Student: The target is an HTH rpiR-type domain-containing protein from Hyphomicrobiales, possibly just one domain of it: MKASEATRRPCDVTELRGMVASRTLRLPKQLEQVARKALARPDLVAFGSARSVATACSVSPTTVTRLATVLGFESFRDLKAFFQQHLRSVRHS

The starting minibinder is: SMTAKEMIKILKKIVKEAERKGNKEVADRAKLIIRALEEQGDDHEVDKEPAEVMIRILTKILAAQ

This is the structural model for those sequences.
């Protein structure tokens, strides 16, 4: 299981999408905005920075790094790797 | 892997094709990735597999028009 010490961390993007859609993951409005953009455009996170993602979502870079923490990642870099793995899995489906 | 510079070159071609076809969404999406890669430096390495997937997705959207 790839879930670290943070048991709230979704295993993959499919699980994250389900958590947001079912409202199981209750995010403040700005964090939800970033999460929904990331799910719609995973490439923006996979190849982005906290600053570039913030620009795309019209939020602060701190909001982007805070989303990573709220989701159970240690950093934006870890969240970025999570989305890169998603893109790899799409290749194989 | 590939460098950010190499990926940007490919993405700029996608922007030109998207603009030619009037697909602002694909053009803007590619431009945002270009800007993100530029701010991370020309020699920044990107994972080739996810990069190829993203490029393929954008190219398929444009080809379907």

Where do they meet?

Tutor: Binder helices 2 and 3 face the target's helical residues D43, L44, F47, K80, Q84, L87 and R88, and its loop residue R41. All structures and binding outcomes here are computed, not measured. Each candidate is compared with the reference, the best design so far.

Student: What verdict would you give R29E with V46F?

Tutor: Unfavourable; predicted binding goes down. On helix 2, R29 lay against target R41 and formed a salt bridge with D43. The binder now sits differently, with E29 only grazing target L87, R88 and V90, while F46 keeps valine's contact with target F47. Charge reversal beside D43 is a plausible cause.

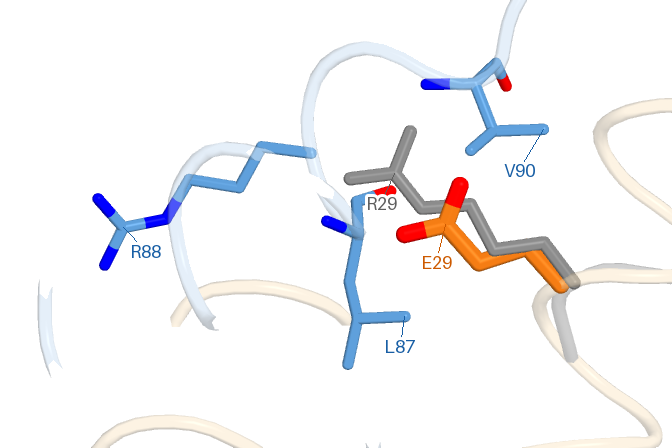
R29E near target L87, R88 and V90, with the old binder laid onto the new pose (old side chain gray, new orange, target blue). Dashes in these pictures mark polar contacts in a single prediction; some don't hold up in repeat predictions, and the text doesn't count them.

Student: In what direction, if any, would P50A with V53I move binding?

Tutor: Upward, by prediction, making this the reference. On helix 3, proline touched target Q84, L87 and R88; alanine meets F47 and L87. Position 53 shifts from target L87 and R91 to R88 and V90, and binder I33 gains target F47. Alanine may let the helix settle closer, though either substitution could be responsible.

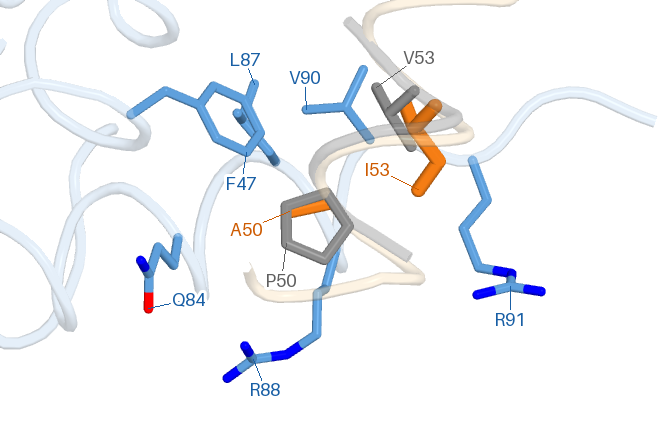
P50A and V53I with target F47, Q84, L87, R88, V90 and R91.

Student: Do I53L and R56K push affinity up or down?

Tutor: Sharply down, in the model. Leucine keeps target V90 but trades R88 for L87 and R91, and binder L32 loses target L44. Neither residue at 56 has a lasting contact. The contacts don't explain so large a drop.

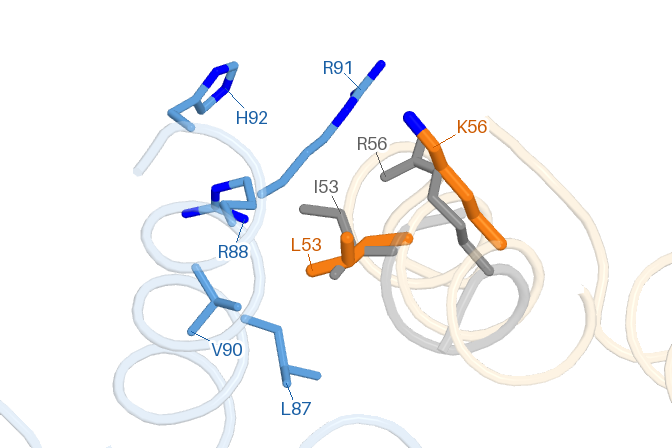
I53L and R56K with target L87, R88, V90, R91 and H92.

Student: What is the expected outcome of R29D with I33V?

Tutor: Likely much impaired relative to the reference, with no reliable placement of the binder. R29 paired with target D43, and I33 covered D43, L44 and F47. Aspartate could repel D43, while valine offers less nonpolar surface.

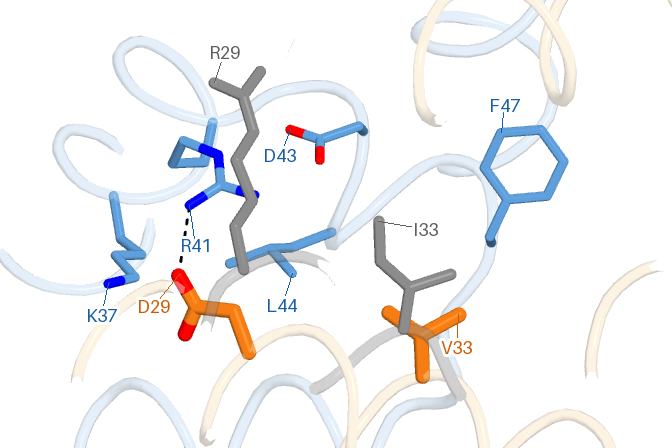
R29D and I33V with target K37, R41, D43, L44 and F47.

Student: How would you judge Q40L with R56H?

Tutor: Very unfavourable; predicted binding falls steeply. Binder Q40 hydrogen-bonded to target K80 and the backbone of F47. Leucine's side chain can do neither, which may explain the loss, and it only skims F47, G48 and S49. H56 just reaches target R91.

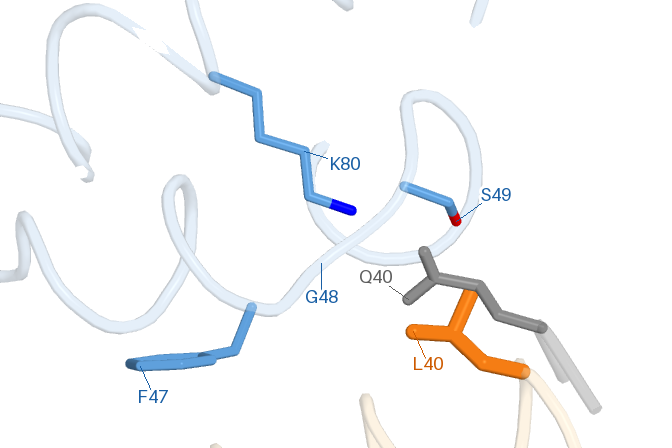
Q40L with target F47, G48, S49 and K80.

Student: Which way would E39W with V46W move binding?

Tutor: Far downward, the model says. E39 only brushed target S49, R51 and S52, but V46 rested on target F47. Neither tryptophan finds a stable partner. Binder L32 and A36 gain F47, while M7 and Q40 lose their hold on it, suggesting that the added bulk displaces the binder.

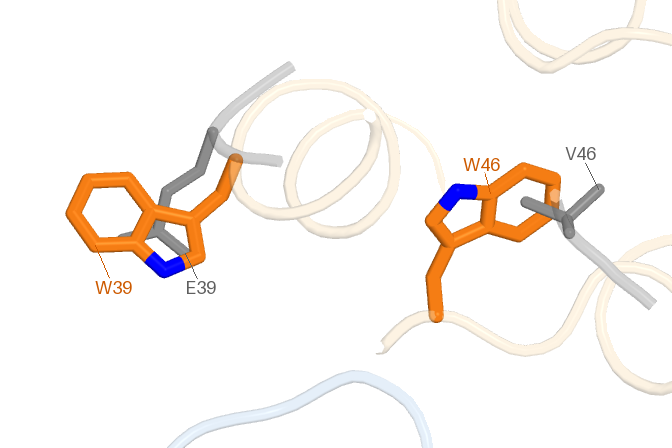
E39W and V46W, with the old binder laid onto the new pose and no target residue close enough to draw.

Student: Would R29K with A36Q raise or lower affinity?

Tutor: Lower predicted affinity greatly, leaving the binding position uncertain. Lysine keeps the charge but lacks the forked tip arginine offered target D43. Binder A36 sat at the edge of target F47, G48 and S52, where glutamine may not fit. Either could be the problem.

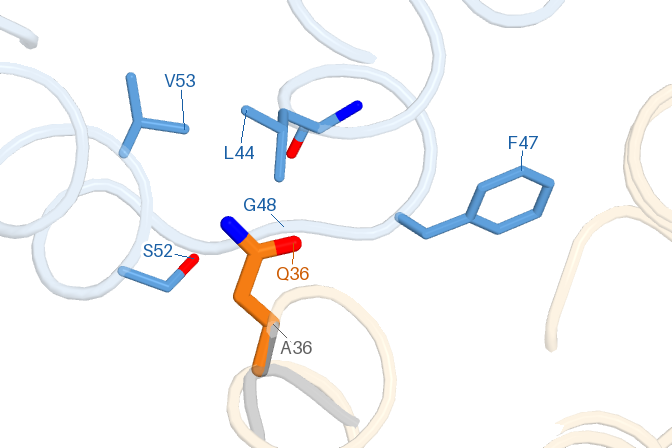
A36Q with target L44, F47, G48, S52 and V53, the variant laid onto the earlier design's pose.

Student: What should I expect from V46T with D47L?

Tutor: Likely improved binding, so this becomes the reference. On helix 3, position 46 moves from target F47 to Q84 and Q85. Binder D47 touched Q84 and formed a salt bridge with R88; leucine instead lies against F47 and Q84, while binder E49 pairs with R88. Binder L32 and A36 also gain F47, although M7 and Q40 let go of it. Nonpolar cover for that ring, with threonine facing polar glutamines, plausibly outweighs the losses.

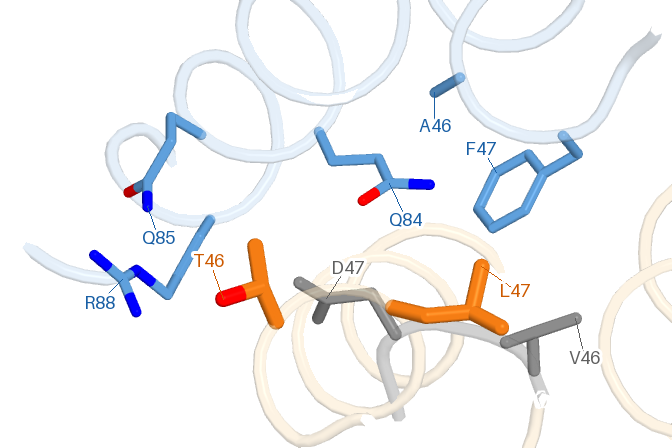
V46T and D47L with target A46, F47, Q84, Q85 and R88.

Student: What is your verdict on Q40F with A50I?

Tutor: Neutral; predicted binding is about flat, so the reference stays. Q40 by now only grazes target K80, and phenylalanine finds no consistent contact. I50 adds target R88 to alanine's F47, Q84 and L87, but binder T46 loses Q85 and L47 loses Q84. Gains and losses may cancel.

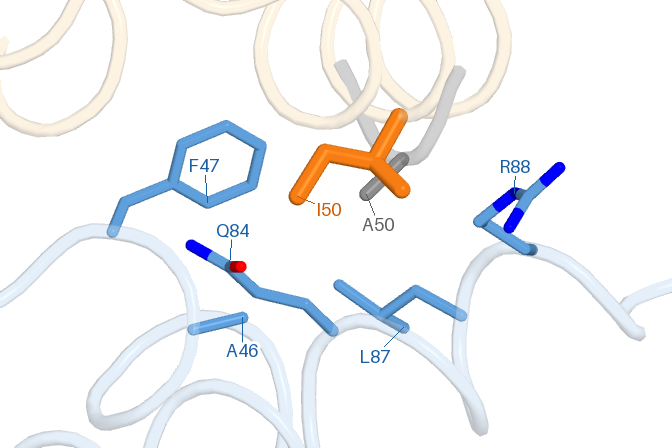
A50I with target A46, F47, Q84, L87 and R88.

Student: Where would R29E with H44Y take binding?

Tutor: Steeply downward in the prediction, which finds no dependable arrangement. Binder H44, in a loop, hardly met target Q84. I suspect E29 more: it might suit target R41, but it replaces the salt bridge to D43 with like charges.

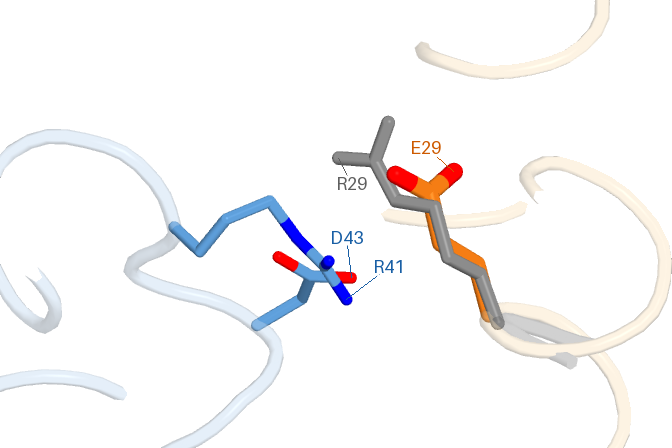
R29E with target R41 and D43, the variant laid onto the earlier design's pose.

Student: Do L32N and L47V push affinity up or down?

Tutor: Down, as modelled. Binder L32 covered target L44 and F47, and binder L47 covered F47 and Q84. Polar asparagine only skims F47, and the shorter valine scarcely reaches either partner. Both seem to loosen the nonpolar enclosure around the ring.

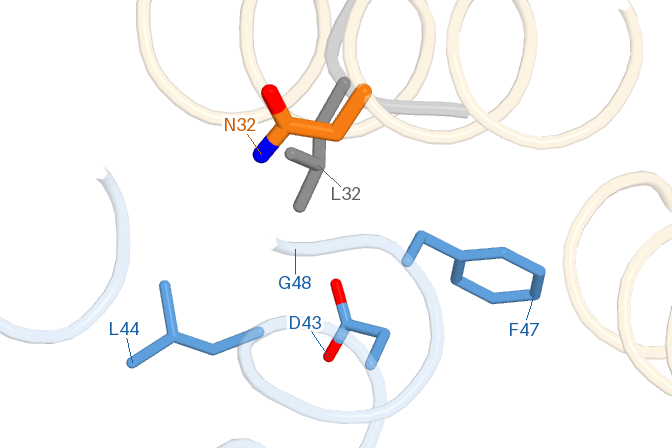
L32N with target D43, L44, F47 and G48.

Student: How should I33L with I53E compare with the reference?

Tutor: Likely impaired. L33 retains isoleucine's contact with target F47. I53 only brushed target L87, whereas glutamate lies against L87 and R91 and hydrogen-bonds to R91's backbone. The extra contacts don't account for the decline; placing a charge beside leucine may carry a cost.

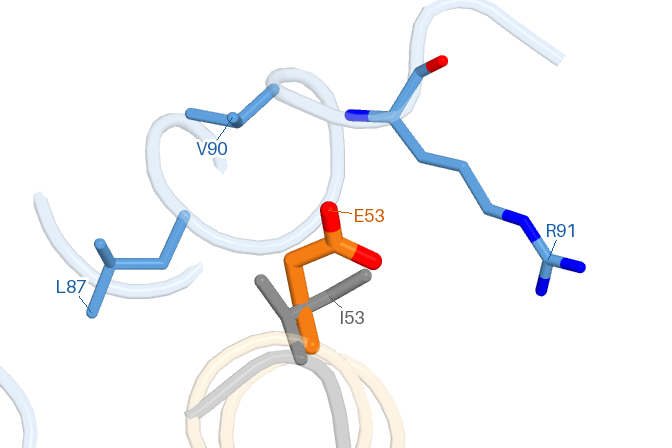
I53E with target L87, V90 and R91.

Student: What verdict would you give R29H with T46D?

Tutor: Strongly unfavourable; predicted binding drops, and the binder cannot be placed with confidence. Histidine is shorter than arginine and mostly uncharged, so probably pairs poorly with target D43. Aspartate also puts a charge where threonine nestled against target Q84 and Q85.

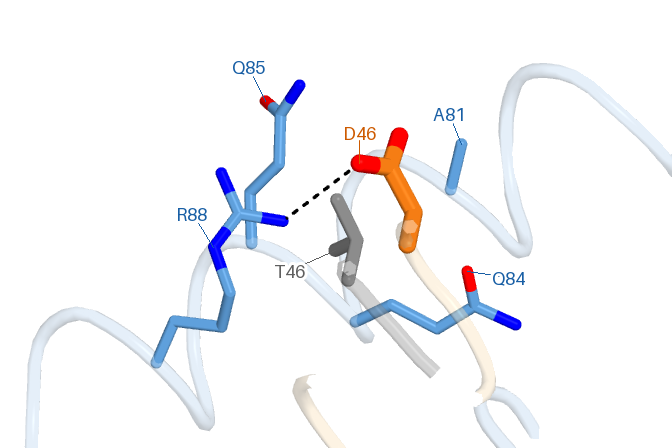
T46D with target A81, Q84, Q85 and R88.

Student: In what direction would Q40Y with A50M move binding?

Tutor: Far downward, computationally. Tyrosine loses glutamine's faint touch on target K80. M50 keeps target F47 and Q84 but not L87, while binder L32, T46 and L47 lose L44, Q85 and Q84 respectively. Since isoleucine at 50 was tolerated, shape may matter more than size, though tyrosine could contribute.

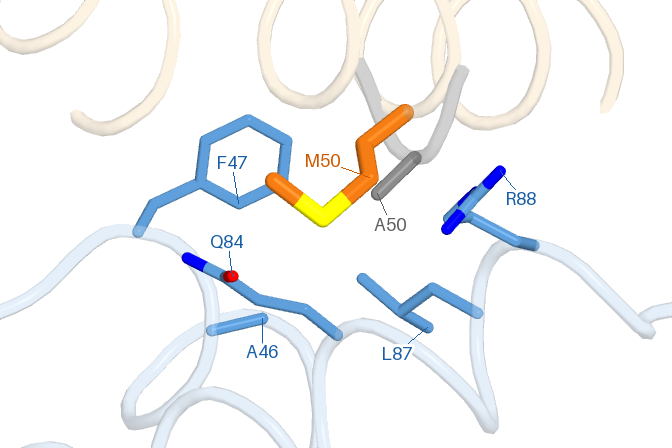
A50M with target A46, F47, Q84, L87 and R88.

Student: Does affinity go up or down with R29Q and A50P?

Tutor: Down, in the prediction. Q29 still touches target R41 and D43 but cannot form the salt bridge. Proline trades target L87 for R88, and binder T46 and L47 lose their hold on the target's glutamines. This fits the earlier gain when proline was removed, though neither candidate isolates it.

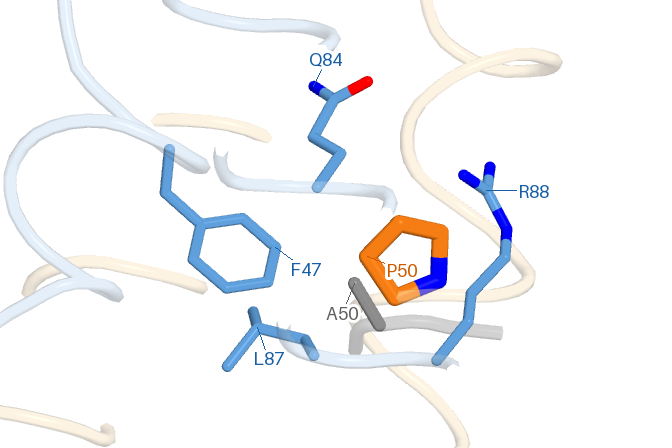
A50P with target F47, Q84, L87 and R88.

Student: What is the expected outcome of H44N with L47N?

Tutor: Likely much impaired. Binder position 44 grazes target Q84 either way. At binder position 47, leucine's firm contact with F47 and Q84 becomes a faint one with target A46, F47 and Q84, and T46 loses Q85. A polar amide is probably poor cover for the ring.

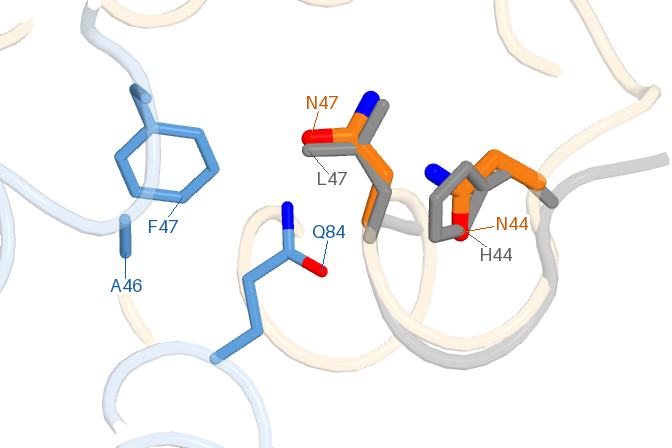
H44N and L47N with target A46, F47 and Q84.

Student: Which design comes out best overall?

Tutor: The one carrying V46T, D47L, P50A and V53I. Its interface is confidently modelled, and it is predicted to bind far better than the start: SMTAKEMIKILKKIVKEAERKGNKEVADRAKLIIRALEEQGDDHETLKEAAEIMIRILTKILAAQ

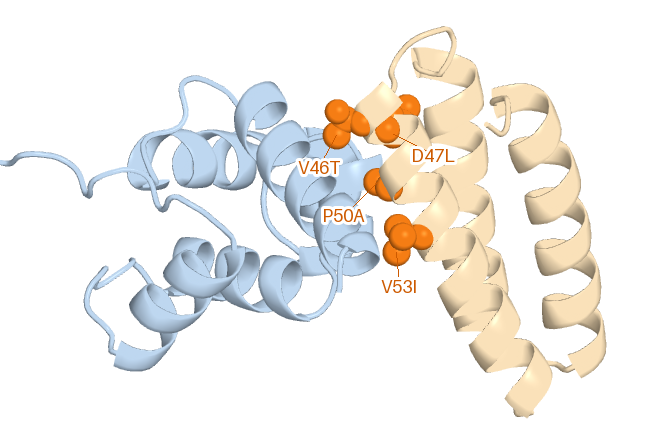
The whole final complex, target pale blue and binder pale orange, with side chains that differ from the start as orange spheres.

Student: So what does this target want from a binder?

Tutor: The predictions favour a nonpolar enclosure around target F47, built from binder L32, I33, A36, L47, A50, A51 and M54, and extending to target L44 and L87. Around it, they favour arginine at binder position 29 for target D43, glutamate at 49 for R88, and a small uncharged threonine at 46 for Q84 and Q85. Alanine suits position 50, with isoleucine apparently tolerated.

They argue against replacing R29, even with lysine, against polar or shorter side chains at 32 and 47, large aromatics or aspartate at 46, and proline or methionine at 50. Substitutions always came in pairs, so each single-position preference remains an inference.